# Side-chain changes in an antibody Fv against a Streptomyces DUF7739 domain-containing protein

The target is a DUF7739 domain-containing protein from Streptomyces: MSSWSISHGTSEGGRLHCAYGSTAVLARHLAHVLSAADWRSIKWVFDRPRGAPFAVADTAASRIADVLYRACGHELMPEVWAVMAYDLAVTADRAAGSREPWTWT

Starting Fv (heavy chain H: and light chain L:, each numbered sequentially; target residues take no prefix): VH: EVKLVESGGGLVKPGGSLKLSCTASGISITYKQMSWVRQIPEKRLEWVASINVIGRPYYPDSVKGRFTISRDNVRNILYLQMSSLRSEDTALYYCARGIPFGYWGQGTLVTVSS VL: DIVMTQAAFSNPVTLGTSASISCRSTKSIDESDLYYNLYWYLQKPGQSPQLLIYQISKRVSGVPDRFSSSGSGTDFTLRISRVEAEDVGVYYCAQEYGYTTTFGGGTKLEIK

Predicted complex (target, then binder):
């Protein structure tokens, strides 16, 4: 109830759990290090109402993963948030590779 | 203390090969882009390779097909394998961390000369 | 390809006065879908380069507020108010597009 459960594109294996507060802080760090265009391209994922499930198409998940990898690798991204961005990007990337929706529940 | 330390430079004949290493201490490379940047003394800086957080490499046309960047996140080491070296590859080679280059090593000198 | 152009020397400056360093790109750099940023680096004598400015105008933590940067399109300026002896070195602009970086030729700042 206090976190997102994020898919890897299949039900097999574990899901990534992200506290609502942690995703809000990550979003602020993403906005700080990403270009305005990159941030606008992914902001809508982080603006979703808490507890309202949604799905991202595999092609969009692939683009979001690339943006998150860029943010992770940014020198001014603090390591704790770089790790979170990386883990999140991997889930989106796996969903895209499996041609499955990337889901947040 | 944060340090990036390059090694493996030296004198090589044209057509030869060298492998450069960059050892990071006090910081991790695992979740950061890593790059090699070279500089001829008193001349401009030139980016020569990057590798992103998932291991995808990027190169300018000047070295594409001749240089290979790789990373060992467990050992915290960045590599540059250089092949088919030319005189214009003579430079001081810096290791750098981050997408803007936030940490730099002191460089290792590569000299390509007959 | 993007080319970043800088004059090789700034005018020598008196300590405590202001200096300006210009950078021009062959293609517009802005916040559009082109995914690239403008950076400024300083290389002090005998040292490796250090990052000063990212995203056109944002100072890296620890960089004094007497350094400022502005610009848009193809033209960018780094300004140093109240120049100090430790500011001597070569200033490089750079642009990053995706994972590639292109440096300017560098501008040497000298004190009178």
């Amino acid at each position: 109830m206090s976190s997102w459960s994020i898919s890897h594109g299949t039900s097999e294996g574990g899901r990534l759990h992200c506290a609502y507060g942690s995703t809000a802080v990550l979003a602020r760090h993403l906005a700080h290090v990403l270009s305005a265009a990159d941030w606008r391209s992914i902001k809508w994922v982080f603006d979703r109402p808490r507890g309202a499930p949604f799905a991202v198409a595999d092609t969009a998940a692939s683009r979001i993963a690339d943006v998150l990898y860029r943010a992770c690798g940014h020198e001014l991204m603090p390591e704790v948030w770089a790790v979170m961005a990386y883990d999140l990007a991997v889930t989106a990337d796996r969903a895209a590779g499996s041609r499955e929706p990337w889901t947040w529940t | 203390e944060v340090k990036l330390v390059e090694s493996g430079g030296g004198l090589v004949k044209p057509g030869g090969s060298l492998k450069l290493s960059c050892t990071a201490s006090g910081i991790s490379i695992t979740y950061k882009q890593m790059s090699w940047v070279r500089q001829i003394p008193e001349k401009r800086l030139e980016w020569v390779a990057s590798i992103n957080v998932i291991g995808r490499p990027y190169y300018p046309d000047s070295v594409k097909g001749r240089f290979t960047i790789s990373r060992d996140n467990v050992r915290n080491i960045l590599y540059l394998q250089m092949s088919s070296l030319r005189s214009e590859d003579t430079a001081l080679y810096y290791c750098a961390r981050g997408i803007p280059f936030g940490y730099w090593g002191q460089g290792t000198l590569v000299t390509v000369s007959s | 390809d993007i080319v970043m152009t800088q004059a090789a020397f700034s005018n020598p400056v008196t300590l405590g006065t202001s200096a300006s360093i210009s950078c021009r790109s062959t293609k517009s750099i802005d916040e559009s879908d082109l995914y690239y940023n403008l950076y400024w680096y300083l290389q002090k004598p005998g040292q490796s380069p250090q990052l000063l400015i990212y995203q056109i105008s944002k100072r890296v933590s620890g960089v004094p507020d007497r350094f400022s940067s502005s610009g848009s399109g193809t033209d960018f300026t780094l300004r140093i108010s109240r120049v100090e002896a430790e500011d001597v070195g070569v200033y490089y602009c750079a642009q990053e597009y995706g994972y590639t970086t292109t440096f300017g030729g560098g501008t040497k700042l000298e004190i009178k």

All structures and outcomes are computational predictions, and none is confirmed by experiment.

## Design 1: L:p.Leu34Met, L:p.Tyr54Phe

This design is superior to the start by the score and becomes the parent. Without its hydroxyl, framework residue L:Phe54 loses the hydrogen bond to His32 but rests against His74 as well as Leu76, while L:Lys58 now bonds to the His32 backbone. Position L:34 makes no consistent contact before or after, so the ring is the likelier, though unproven, contributor.

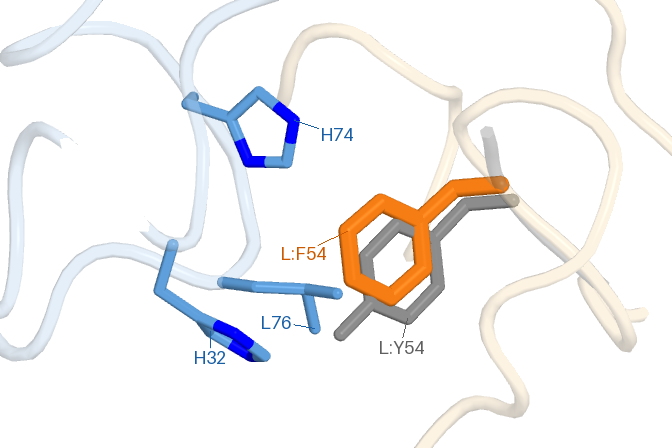
L:p.Tyr54Phe beside His32, His74 and Leu76, with the old side chain gray, the new one orange and target residues blue. Only one of the repeated predictions is pictured each time, with dashes for its possible hydrogen bonds; only those that persist from model to model count as bonds in the text.

## Design 2: H:p.Lys32Val, H:p.Gly102Leu

Predicted binding is far weaker, and the complex cannot be modelled reliably. In the parent, H:Lys32 of CDR-H1 hydrogen-bonds to the backbone of Cys72, His74 and Met77, where a helix ends. Exposed carbonyls there suit an ammonium group, which valine lacks. Leucine may also crowd Glu75, which H:Gly102 grazes.

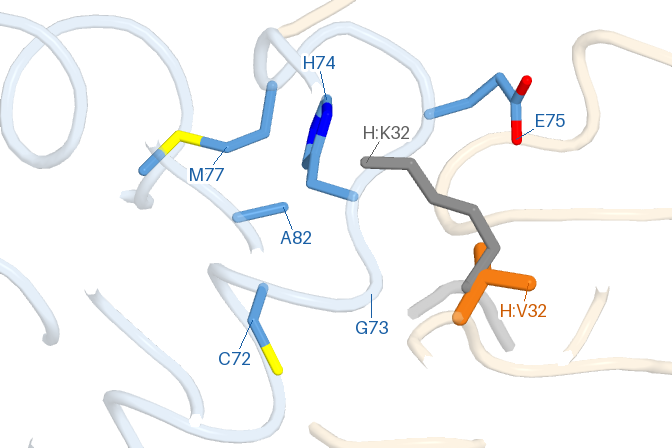
H:p.Lys32Val with Cys72, Gly73, His74 and Met77.

## Design 3: H:p.Lys32Arg, H:p.Arg97Val, H:p.Tyr103Lys, L:p.Tyr99Trp

The design is far inferior to the parent by the score, with no dependable placement. Arginine keeps the charge at H:32 but may fit the backbone site poorly. CDR-H3 also gives up the H:Arg97 salt bridge and H:Tyr103 ring at Glu75, and L:99 loses the tyrosine bonded to Asp66.

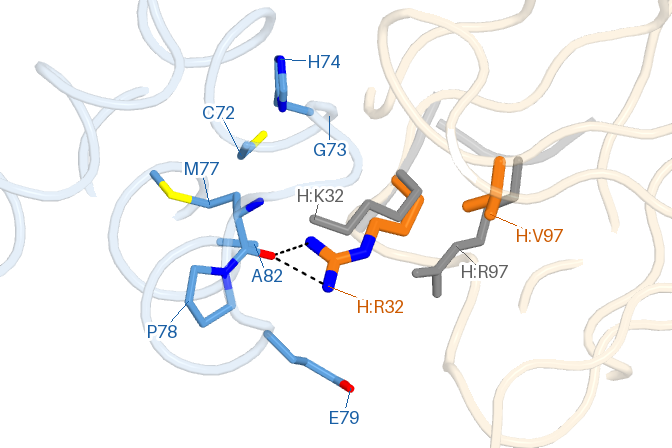
H:p.Lys32Arg and H:p.Arg97Val near Cys72, His74, Met77 and Glu79.

## Design 4: H:p.Pro100Met, L:p.Tyr35Asn, L:p.Tyr36Phe, L:p.Tyr99Trp

This combination is predicted to bind much more weakly, and its geometry is uncertain. Both CDR-L1 tyrosines only skim the target in the parent, whereas H:Pro100 meets His74 and L:Tyr99 engages Asp66 and Arg70. Tryptophan may be too bulky at L:99, though it is never tested alone.

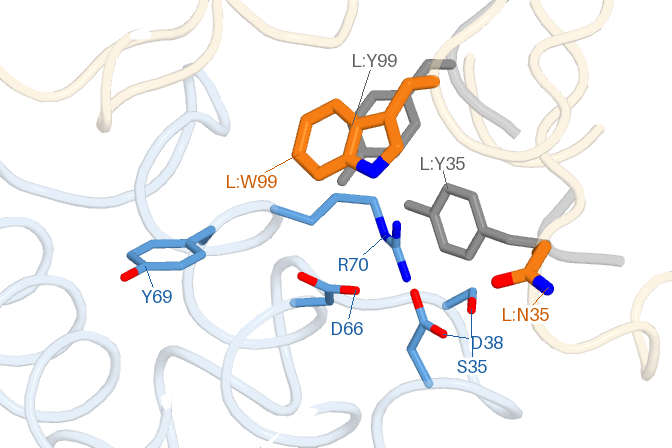
L:p.Tyr35Asn and L:p.Tyr99Trp with Ser35, Asp38, Asp66 and Arg70.

## Design 5: H:p.Val53Leu, H:p.Gly102Lys

By the score the pair is far inferior, yielding no trustworthy complex. H:Val53 of CDR-H2 nestles among Tyr69, Cys72 and Tyr86, where the longer leucine may not fit. Lysine could attract Glu75, but H:102 may lack room for a side chain.

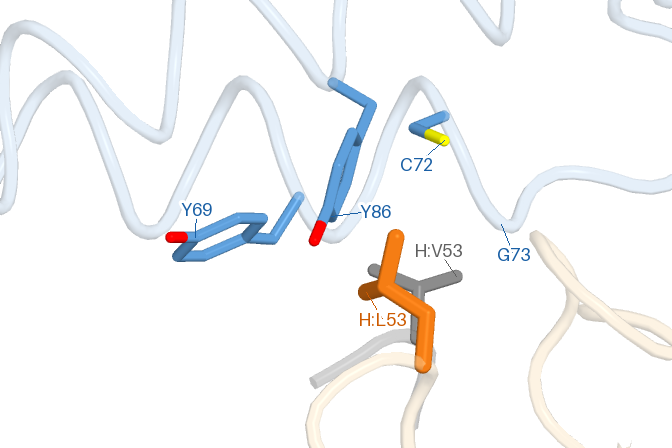
H:p.Val53Leu among Tyr69, Cys72, Gly73 and Tyr86.

## Design 6: H:p.Gly98Trp, L:p.Tyr35His, L:p.Phe54Glu, L:p.Tyr99Glu

Much weaker binding is predicted, without a reliable orientation. Tryptophan adds bulk where H:Gly98 brushes Gly73 and Glu75. One glutamate replaces the ring against Leu76, and the other brings negative charge toward Asp66. Any of these could hurt, obscuring the effect at L:35.

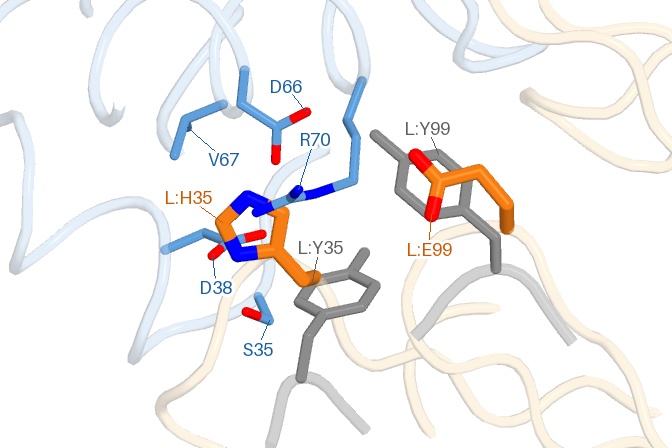
L:p.Tyr35His and L:p.Tyr99Glu, overlaid on the parent's pose, near Asp38, Asp66 and Arg70.

## Design 7: L:p.Tyr35Phe, L:p.Asn37Asp

The design is predicted to bind more tightly, and both CDR-L1 changes carry forward. Where tyrosine only grazed Ser35 and Asp38, L:Phe35 settles against Asp38, Asp66, Val67 and Arg70, its backbone bonding to Asp38. Shedding the hydroxyl plausibly lets the ring sit deeper. L:Asp37 lies just within reach of the oppositely charged Arg70. Elsewhere, H:Arg56 gains a salt bridge to Asp66 and L:Tyr99 leaves Arg70.

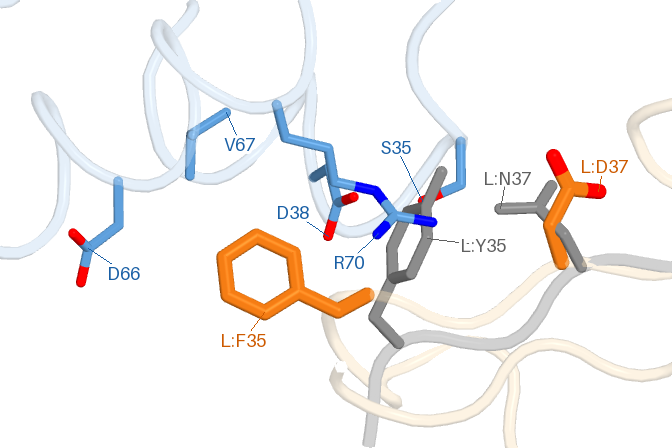
L:p.Tyr35Phe and L:p.Asn37Asp with Asp38, Asp66, Val67 and Arg70.

## Design 8: H:p.Thr30Lys, L:p.Leu38Phe

This design is inferior to its new parent by the score. Neither position, in CDR-H1 and CDR-L1 respectively, consistently touches the target before or after, so contacts do not explain the result.

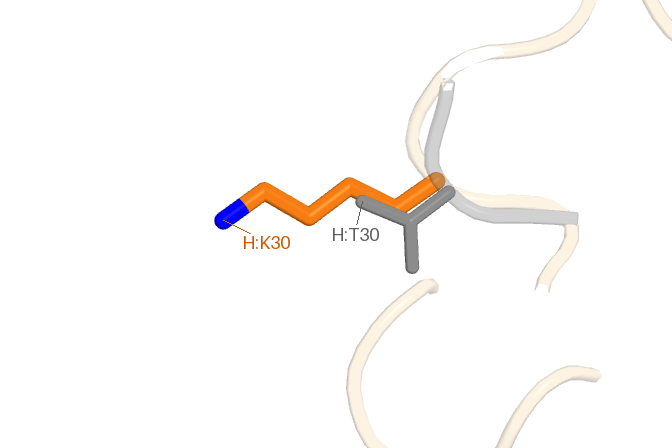
H:p.Thr30Lys, with no target residue near enough to draw.

## Design 9: L:p.Asp33Ser, L:p.Asp37Leu

Predicted binding weakens sharply, leaving no credible arrangement. These CDR-L1 aspartates only brush Ala37 and Arg70, respectively. Their removal may alter the loop's shape or its attraction to Arg70.

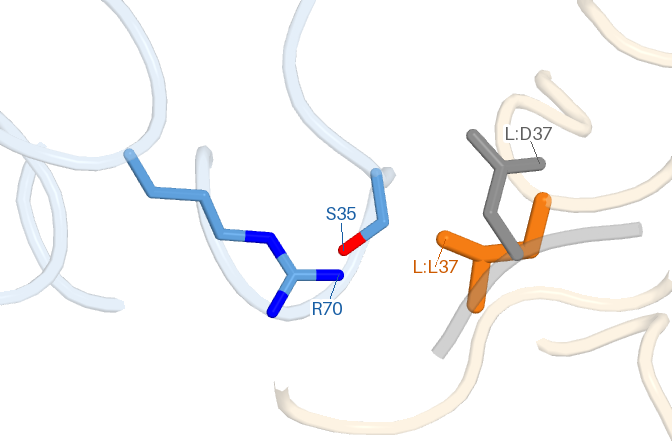
L:p.Asp37Leu beside Ser35 and Arg70.

## Design 10: L:p.Phe35Leu, L:p.Gly98Ser

The pair is predicted to bind more weakly. L:Leu35 reaches only Ala37 and Asp38, suggesting that a ring is needed to span across to Asp66, Val67 and Arg70. L:Ser98 lacks glycine's faint contact with Arg70, although L:Tyr99 returns there. The H:Arg56 salt bridge disappears, as do the contacts L:Met34 now makes with Ala37 and Asp38 in the parent.

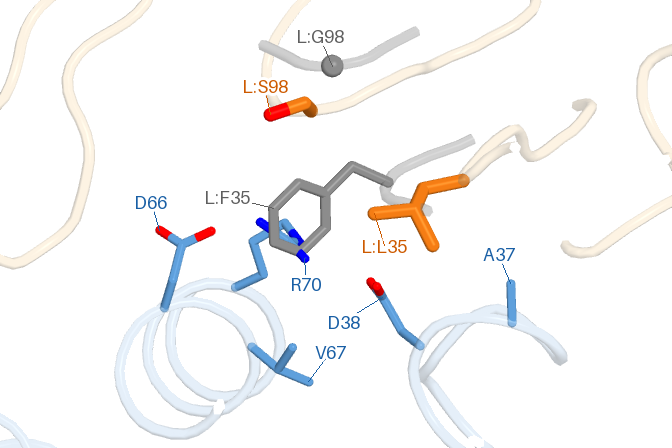
L:p.Phe35Leu and L:p.Gly98Ser with Ala37, Asp38, Val67 and Arg70.

## Design 11: H:p.Ile54Val, L:p.Ser32Phe

The result is far inferior by the score. In CDR-H2, H:Val54 keeps Tyr69 and adds Tyr86, while H:Arg56 gains a salt bridge to Asp93. L:Phe32 loses serine's light contacts with Ala37 and Arg40, which hardly accounts for so large a decline.

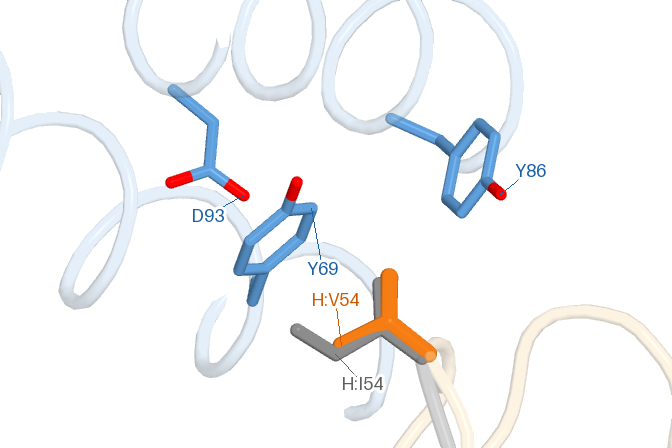
H:p.Ile54Val near Tyr69, Tyr86 and Asp93.

## Design 12: H:p.Lys32Asn, H:p.Arg56Thr, H:p.Ile99Val, L:p.Glu96Ser

Far weaker binding is predicted, and no reliable complex emerges. The changes remove the salt bridges from H:Arg56 to Asp66 and L:Glu96 to Arg70, and asparagine is probably too short to reproduce the bonds of H:Lys32. H:Ile99 bonds to Gly73 and Glu75 through its backbone, which valine could in principle also do.

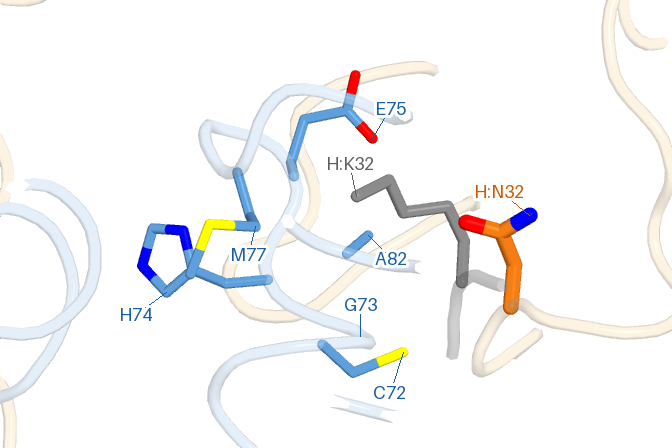
H:p.Lys32Asn, overlaid on the parent's pose, with Cys72, His74 and Met77.

## Design 13: H:p.Tyr31Asn, L:p.Tyr36Gly, L:p.Phe54Leu, L:p.Glu96Asp

This set is greatly inferior by the score, and its placement is uncertain. It removes the H:Tyr31 ring from Cys72, Val83 and Tyr86, and the L:Phe54 ring from His32, His74 and Leu76, probably burying less surface. Aspartate also shortens the reach toward Arg70, and glycine may loosen CDR-L1.

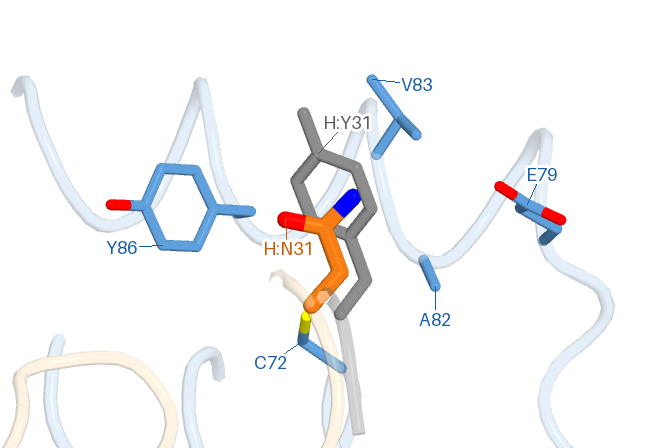
H:p.Tyr31Asn, overlaid on the parent's pose, with Cys72, Val83 and Tyr86.

## Design 14: H:p.Ile54Glu, H:p.Pro100Gly, L:p.Glu31Asp, L:p.Leu38Phe

Tighter binding is predicted, making this the parent. H:Gly100 gives up proline's contact with His74, which H:Ile99 takes over, perhaps because CDR-H3 relaxes. L:Asp31 retains a backbone bond to Arg40, L:Phe38 makes no stable contact, and L:Gln55 trades bonds to the His32 and Val33 backbone for contact with Ser35. H:Glu54 keeps Tyr69 but lies near the like-charged Asp66 and Asp93, and H:Arg56 loses its Asp66 salt bridge. These mixed effects do not single out a cause.

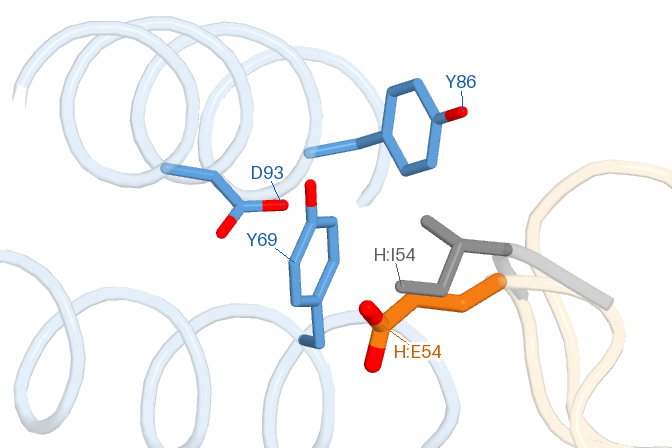
H:p.Ile54Glu near Tyr69, Tyr86 and Asp93.

## Design 15: H:p.Ser28Leu, H:p.Gly98Leu, H:p.Gly102Ala, L:p.Asp33Met

By the score this design is far inferior, with no dependable binding mode. Each change puts a larger nonpolar residue at a glancing contact: H:28 by Glu79, both CDR-H3 glycines by Glu75, and L:33 by Ser35 and Ala37. Crowding or loop distortion is plausible.

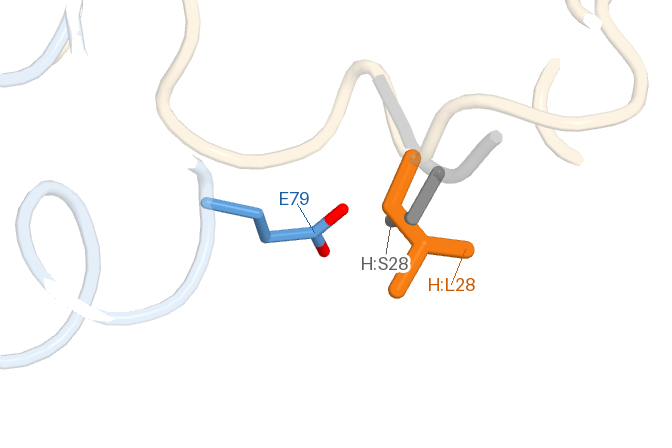
H:p.Ser28Leu, overlaid on the parent's pose, beside Glu79.

## Design 16: H:p.Tyr31Ile, H:p.Glu54Val

The design is predicted to bind more weakly. H:Ile31 keeps Val83 and Tyr86 but exchanges Cys72 for Ala82, suggesting that a ring covers this patch better. H:Val54 retains Tyr69 and removes the like-charge pairing, yet any benefit is outweighed. Valine here also appears in design 11 and may itself be unfavorable.

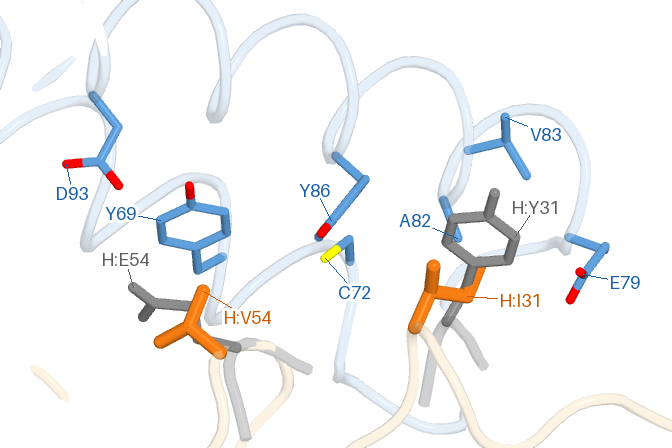
H:p.Tyr31Ile and H:p.Glu54Val with Tyr69, Cys72, Ala82, Val83 and Tyr86.

## Design 17: H:p.Gln33Thr, H:p.Gly98Lys, H:p.Tyr103His, L:p.Lys58Asn

Modelled binding is much weaker, and the interface is undetermined. Asparagine in CDR-L2 may fall short of the His32 backbone that L:Lys58 reaches. The heavy-chain changes all border Gly73 or Glu75, where lysine at H:98 could disrupt backbone pairing, including that of H:Gln33 with Gly73.

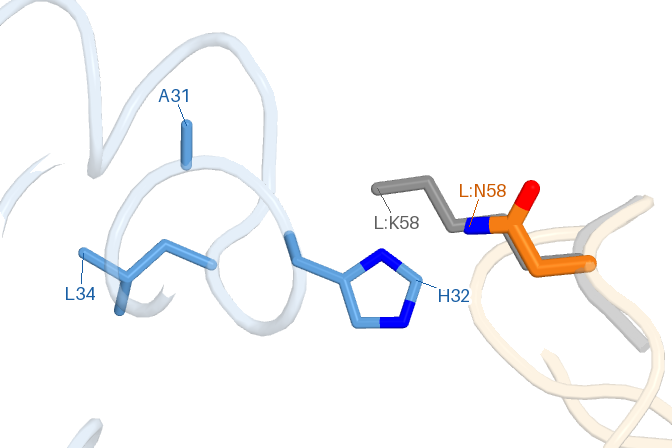
L:p.Lys58Asn, overlaid on the parent's pose, with Ala31, His32 and Leu34.

## Design 18: H:p.Ile99Leu, L:p.Asp31Leu

This pair is far inferior by the score. H:Leu99 preserves the backbone bonds and contacts with Arg70 and His74, but no longer packs against Gly73. L:Leu31 loses the bond to Arg40. Although L:Gln55 regains bonds to the target backbone, H:Tyr103 leaves Glu75 and L:Phe35 loses packing against Asp38 and Asp66, suggesting a wider shift.

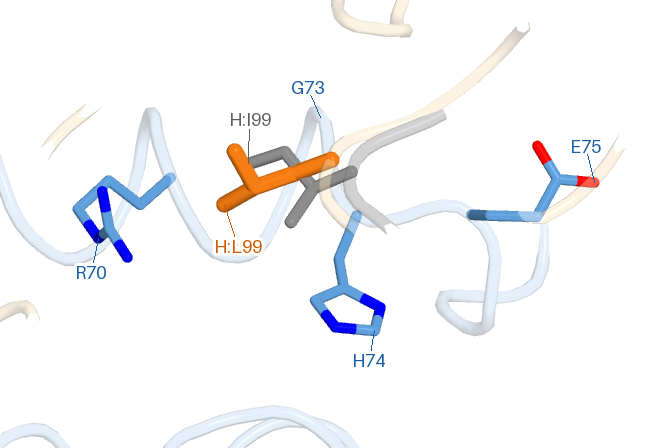
H:p.Ile99Leu with Arg70, Gly73, His74 and Glu75.

## The resulting Fv and the target's preferences

Design 14 is the best overall, far superior to the start by the score and with a confidently predicted interface. It combines the changes of designs 1, 7 and 14: VH: EVKLVESGGGLVKPGGSLKLSCTASGISITYKQMSWVRQIPEKRLEWVASINVEGRPYYPDSVKGRFTISRDNVRNILYLQMSSLRSEDTALYYCARGIGFGYWGQGTLVTVSS VL: DIVMTQAAFSNPVTLGTSASISCRSTKSIDDSDMFYDFYWYLQKPGQSPQLLIFQISKRVSGVPDRFSSSGSGTDFTLRISRVEAEDVGVYYCAQEYGYTTTFGGGTKLEIK

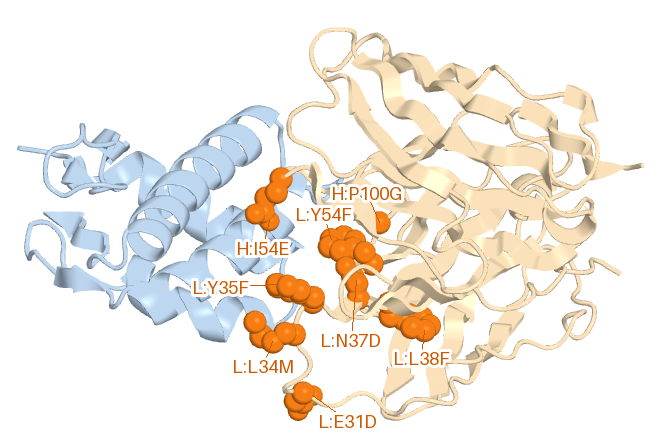
The final complex, with the target pale blue, the binder pale orange and side chains differing from the start as orange spheres.

The predictions favor a heavy chain that grips the Cys72–Met77 segment: lysine at H:32 for the exposed backbone, main-chain pairing from H:Gln33 and H:Ile99, and H:Arg97 with H:Tyr103 at Glu75. Alongside, they favor an aromatic H:Tyr31 and compact H:Val53 on the hydrophobic patch around Cys72 and Tyr86.

On the light chain, they favor phenylalanine at L:35 against Val67 and Arg70, and at L:54 against His74 and Leu76. Polar support comes from L:Glu96 at Arg70, L:Lys58 at His32, L:Asp31 at Arg40, and L:Asp37, which bonds to His74 in the final model.

The predictions disfavor designs that replace H:Lys32, enlarge H:Gly98 or H:Gly102, or strip away the interface rings. Because every design combines changes, these preferences for individual residues remain inferences.